# Variants of a minibinder against acyl carrier protein

The target is acyl carrier protein from Actinomycetes.

Target sequence: MAMTQKEIVAGIAEIVEEVTGIDAAEVSLGKSFVEDLEIDSLSLVEIAVQLEDKYSVKVPDEDLARLRTVGDAVAYVQRMEAERSDDRYRGGV

Starting binder: NPLSREELRYIGYILLIKAQKSFARLVRFLMKHLGLSEGQRREIERIYNEAKEKFNEIEEIIKSQ

Predicted structure:
């Protein structure tokens, strides 16, 4: 089953809190990691590393450079999950 | 063709991300796997926080180009 947007937001919020100490309740779809949450670039990279581990996704440096908001990160995880589901059809087609 | 200034800034930013990823992974490895004393853990945390500031300084230089 695909993860819901709410589930992914909650998971990202937990990572953000673990890395930065920012209250998970502050982390919502419309928030920018840098401009709104004031996360430094090293912490943002650490968040990305933990996100990769949690969701079994890869976040290339170029993609990380383009993820500005929590919503961007959620959409990224959902897109990667969908691509894994399509890869399952490789063996079944 | 020679790279534009904007392309060079972008390359620099990507290289910065690579350096930060490697550093973050090193710190996670040390903190999780090496059986550090409490004093050693505090020292690594201090170093990590200092590195935050240094990486920010480098990022600002890249952005100002």

All structures and outcomes here are computed predictions, with no experimental check.

## 1. Lys21 to Leu

Where Lys21 in the binder's first helix is changed to Leu, predicted affinity falls far below that of the start. Lysine lies against the target's Val45, hydrogen bonds to its Val59 backbone and forms a salt bridge with its Asp61. The Leu variant cannot be placed reliably on the target, probably because a hydrocarbon replaces neither polar interaction. Lys21 stays.

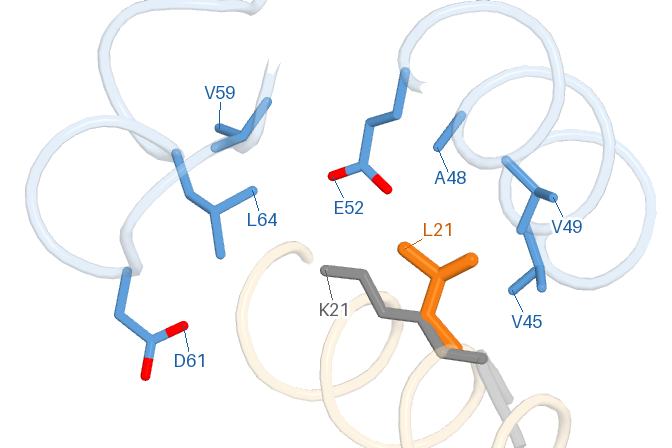
Lys21 to Leu, with the old side chain gray, the new one orange and target residues, including Val45, Val59 and Asp61, blue. In every panel, a dashed line is a polar contact in that particular model; the text follows the consensus of the predictions, so the two can differ.

## 2. Ile17 to Val

Predicted binding worsens with Ile17 to Val. This first-helix isoleucine rests on the target's Asp61 and Ala65, and with valine the binding arrangement becomes uncertain. Being one carbon shorter, valine may not reach that surface, so Ile17 is kept.

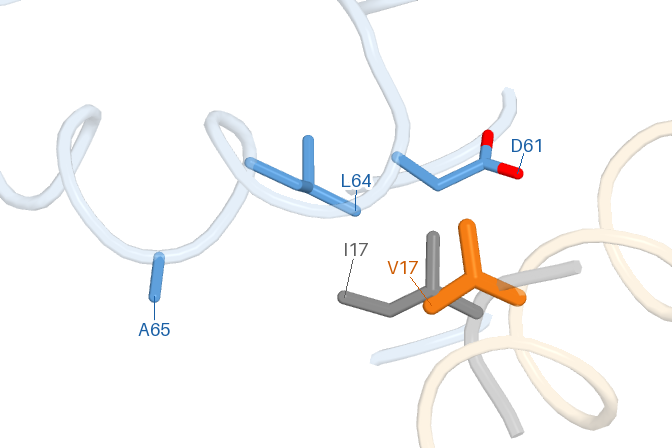
Ile17 to Val, beside target Asp61, Leu64 and Ala65.

## 3. Lys18 to Ser

The change from Lys18 to Ser is computed to be neutral for binding. A salt bridge from the first helix to target Asp61 gives way to a glancing contact. That bridge seems dispensable, perhaps because binder Lys21 also pairs with Asp61. The change is not carried forward.

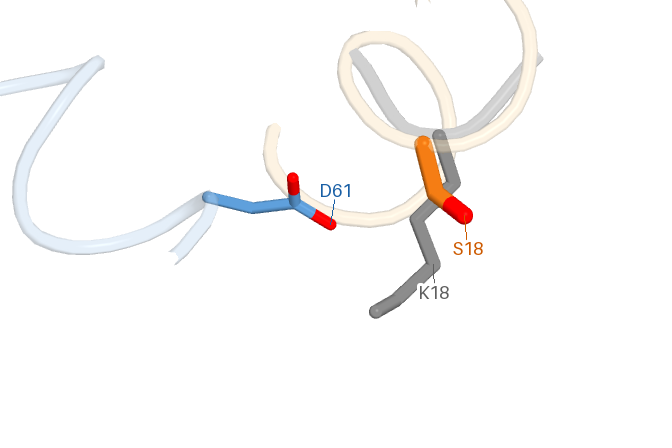
Lys18 to Ser, beside target Asp61.

## 4. Gln20 to Met

For the Gln20 to Met variant, the interface is predicted to bind far better. Both side chains reach from the first helix to the target's Ser41, Leu42 and Val45, though methionine gives up a hydrogen bond to Ser41. A flexible, nonpolar side chain likely suits this largely hydrophobic patch well enough to outweigh that loss. This becomes the best design so far.

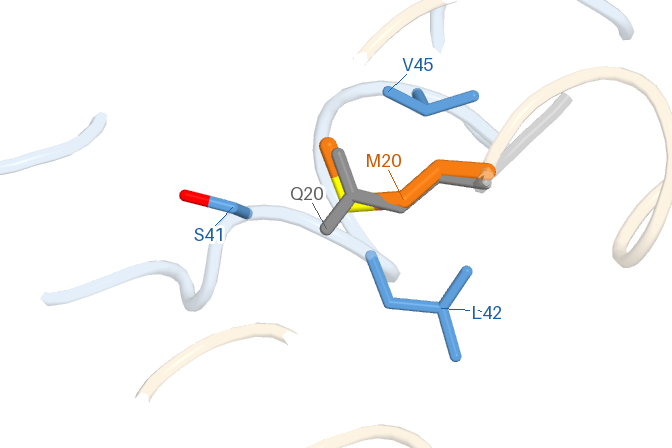
Gln20 to Met, with target Ser41, Leu42 and Val45.

## 5. Gly12 to Ala

The binder with Gly12 to Ala is modelled as comparable to the best design so far. Neither residue makes a lasting target contact from this spot in the first helix. Alanine generally favors helices more than glycine does, but no benefit shows here, and Gly12 remains.

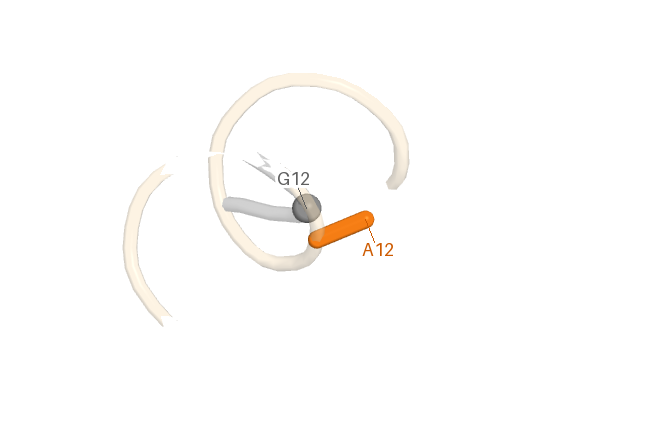
Gly12 to Ala, with no target residue near enough to draw.

## 6. Ala51 to Thr

Where Ala51 in the second helix becomes Thr, expected affinity drops. Alanine just grazes target Leu42, while threonine has no consistent contact with the target. So small a difference does not readily explain the result, and the change is dropped.

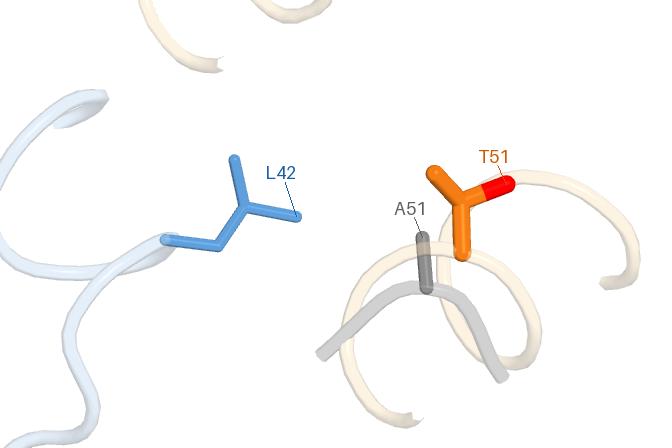
Ala51 to Thr, near target Leu42.

## 7. Lys21 to Tyr

Modelled binding worsens sharply with Lys21 to Tyr, and no dependable complex emerges. Tyrosine can donate a hydrogen bond, but it has no positive charge for target Asp61, and its rigid ring may fit poorly where lysine passes target Val45 to reach the Val59 backbone. Together with the Leu result, this suggests a need for a slender, positive side chain. Lys21 is retained.

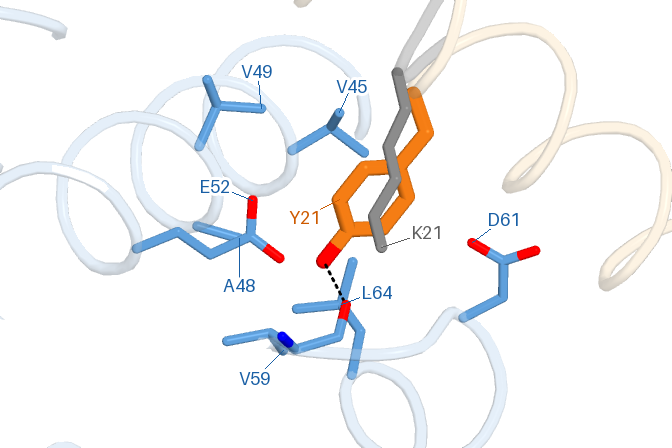
Lys21 to Tyr, among target residues including Val45, Val59 and Asp61.

## 8. Ala24 to Val

The computed verdict on Ala24 to Val is strongly stabilizing for binding. From the first helix, alanine only brushes target Glu46, whereas valine sits against the target's Leu42, Glu46 and Val49. Its two extra methyl groups plausibly fill a gap one helical turn from binder Met20. The best design so far now carries both Met20 and Val24.

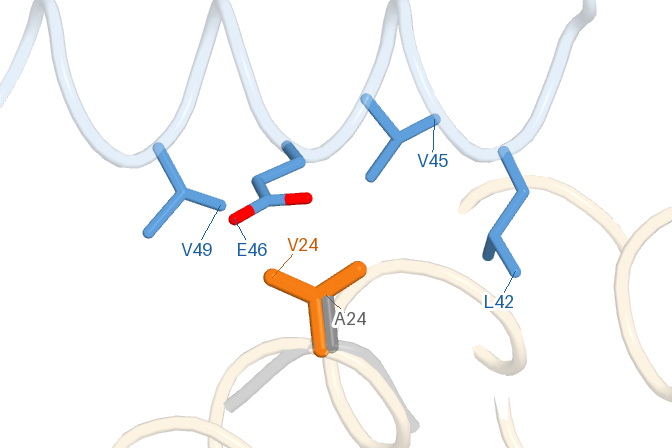
Ala24 to Val, with target Leu42, Val45, Glu46 and Val49.

## 9. Ala51 to Val

For the Ala51 to Val variant, the interface is expected to bind about as before. The faint contact with target Leu42 disappears, and binder Lys52 gains a salt bridge to target Asp40. Valine resembles threonine in shape, so its nonpolar character may be why it is better tolerated, although the two are tested in different backgrounds. Ala51 stays.

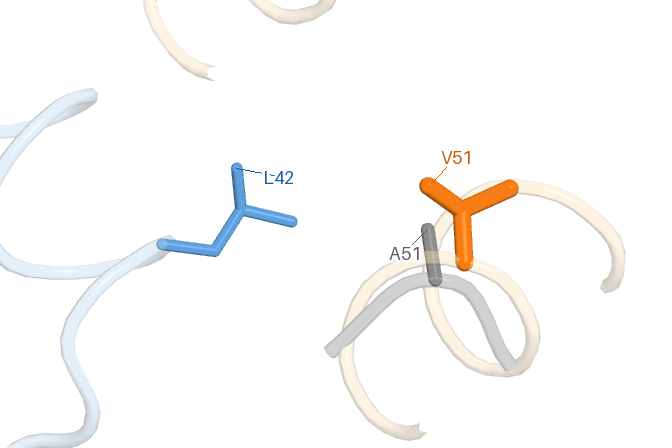
Ala51 to Val, near target Leu42.

## 10. Tyr13 to Phe

The binder with Tyr13 to Phe is predicted to be on a par with the best design so far. Without its hydroxyl, this first-helix ring no longer rests steadily on target Ala65. That contact apparently contributes little, and the change is not adopted.

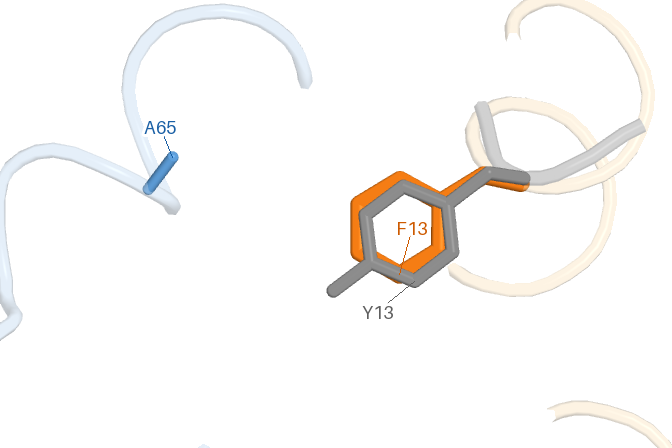
Tyr13 to Phe, near target Ala65.

## 11. Arg25 to Met

Where Arg25 in the first helix is changed to Met, computed affinity is preserved. The salt bridge to target Glu52 goes and methionine finds no regular partner, while binder Arg28 picks up a contact with target Val49. Either the bridge is worth little or the new contact offsets its loss. Arg25 is kept.

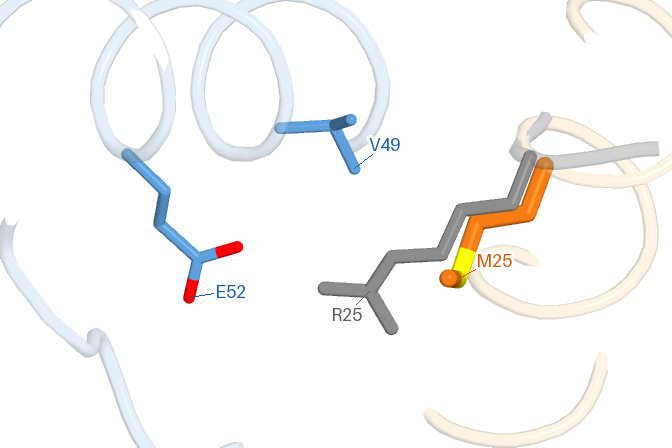
Arg25 to Met, with target Val49 and Glu52.

## 12. Arg28 to Gln

Predicted binding holds with Arg28 to Gln. Arginine, late in the first helix, lies against target Gln50 and pairs with target Asp53, while glutamine only skims the target's Val49 and Gln50. This charge pair also looks optional, as salt bridges open to water often are. The design keeps Arg28.

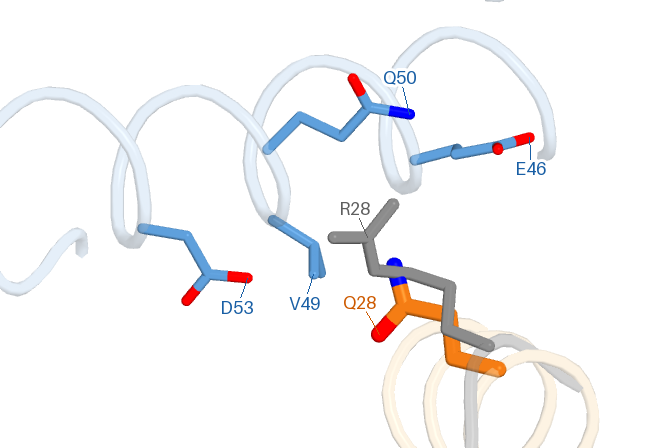
Arg28 to Gln, with target Glu46, Val49, Gln50 and Asp53.

## 13. Phe55 to Gln

The change from Phe55 to Gln is modelled as severely destabilizing for binding. The phenyl ring extends from the second helix onto target Leu42, and glutamine keeps no stable hold on the target. The likely cost is lost hydrophobic cover for that leucine, so Phe55 remains.

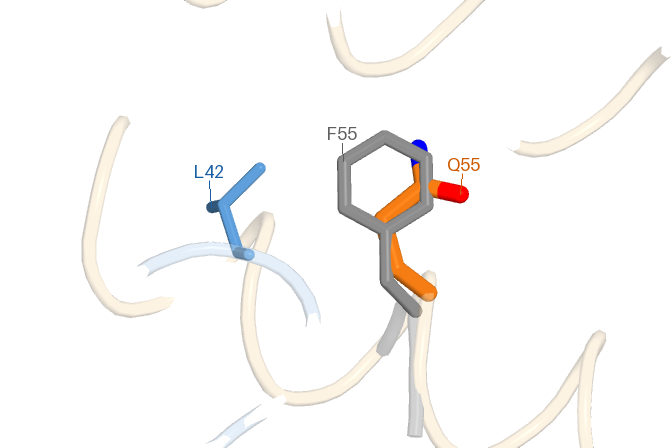
Phe55 to Gln, beside target Leu42.

## 14. Arg41 to Ala

For the binder's Arg41 to Ala variant, the interface is predicted to bind much the same. This second-helix position has no persistent target contact with either residue, which fits the lack of effect. The change is left out.

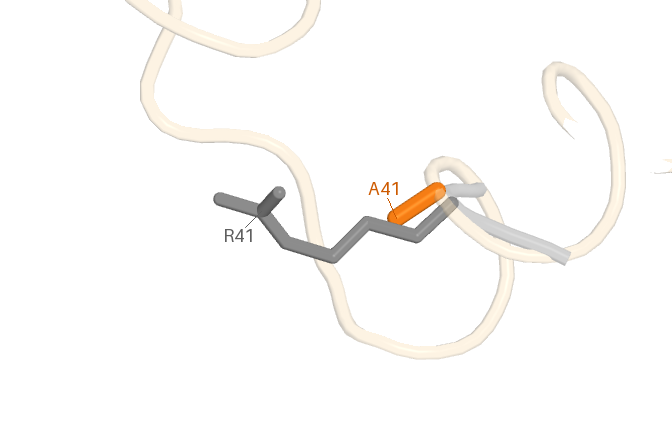
Binder Arg41 to Ala, with no target residue close enough to show.

## 15. Val24 to Asp

The binder with Val24 to Asp is expected to bind far more weakly than the best design so far, and its placement on the target is uncertain. Aspartate would put a negative charge where valine meets the target's hydrophobic Leu42 and Val49 and acidic Glu46. Charge burial and repulsion are both plausible penalties. Val24 stays.

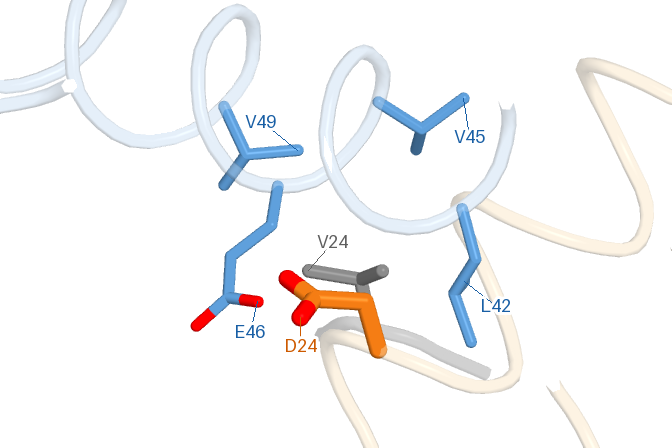
Val24 to Asp, with target Leu42, Val45, Glu46 and Val49.

## 16. Val24 to Arg

Where Val24 becomes Arg, predicted affinity falls steeply. Arginine still touches target Glu46 and Val49 and adds a salt bridge to Glu46, but it loses target Leu42. Binder Asn56 also gains contact with target Asp40 and hydrogen bonds to target Ser41.

Meanwhile, the binder's Lys21 loses its hydrogen bond to the target's Val59 backbone, and its Arg25 and Arg28 lose their bridges to target Glu52 and Asp53. The long side chain appears to shift the interface at a cost the new contacts cannot repay, so Val24 is retained.

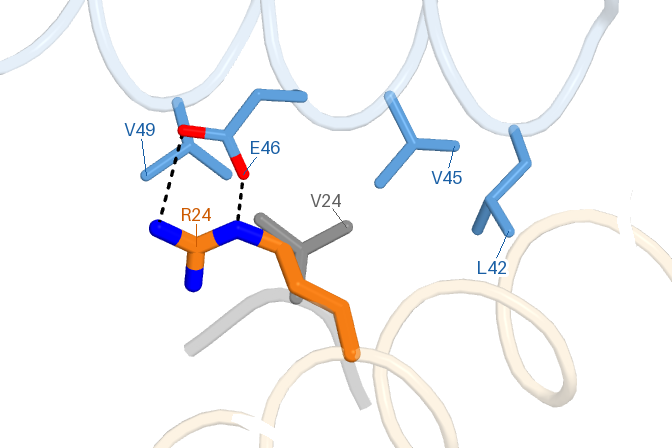
Val24 to Arg, with target Leu42, Val45, Glu46 and Val49.

## 17. Phe23 to Tyr

Computed binding holds with Phe23 to Tyr. Either ring leans from the first helix onto target Leu42, suggesting that the hydroxyl is accommodated without adding anything. Phe23 is kept.

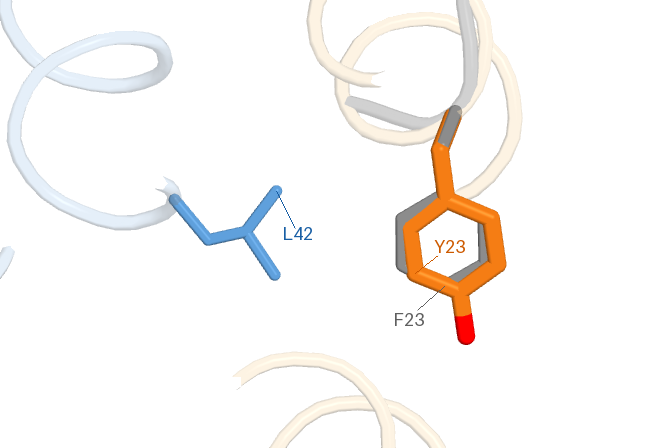
Phe23 to Tyr, beside target Leu42.

## 18. Val24 to Phe

For the Val24 to Phe variant, the interface is modelled to bind far worse. Like arginine, phenylalanine contacts target Glu46 and Val49 but misses Leu42. Hydrophobicity alone seems insufficient, and the ring is probably too large for the space valine fills. Val24 remains.

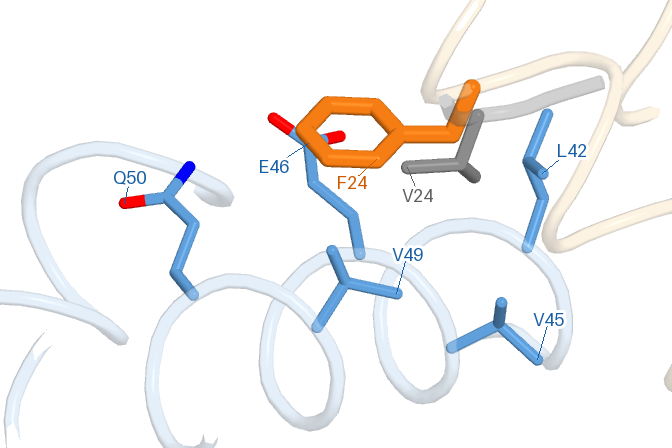
Val24 to Phe, with target Leu42, Val45, Glu46, Val49 and Gln50.

## What this target wants from a binder

The best design overall combines Gln20 to Met with Ala24 to Val. It is predicted to bind far better than the start, with a confidently modelled interface.

Final binder: NPLSREELRYIGYILLIKAMKSFVRLVRFLMKHLGLSEGQRREIERIYNEAKEKFNEIEEIIKSQ

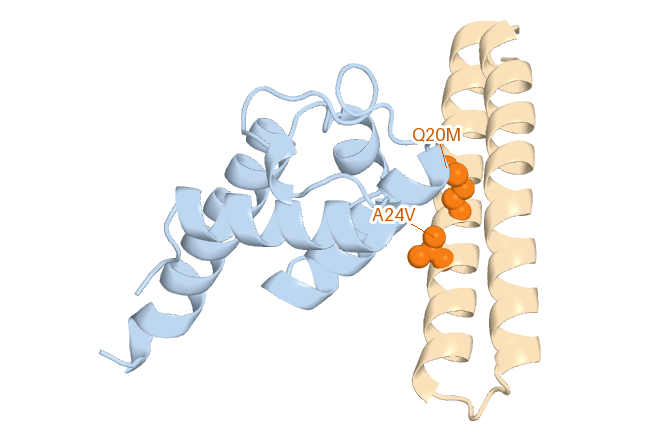
The final complex, with the target pale blue, the binder pale orange and side chains that differ from the start as orange spheres.

The predictions favor close hydrophobic cover of the target's Leu42, Val45 and Val49. On the binder, that means flexible, nonpolar Met20, compact, branched Val24 and aromatic Phe55, with either Phe or Tyr at position 23. They also favor Lys21, whose amine reaches target Asp61 and the Val59 backbone, and Ile17 against target Asp61 and Ala65.

Taken one at a time, the salt bridges from binder Lys18, Arg25 and Arg28 appear replaceable, and positions 12, 13 and 41 tolerate the changes tried. The predictions argue against an uncharged replacement for Lys21, a shorter side chain at 17, polar Gln at 55 or Thr at 51, and charged or bulky residues at 24, even one that gains a salt bridge.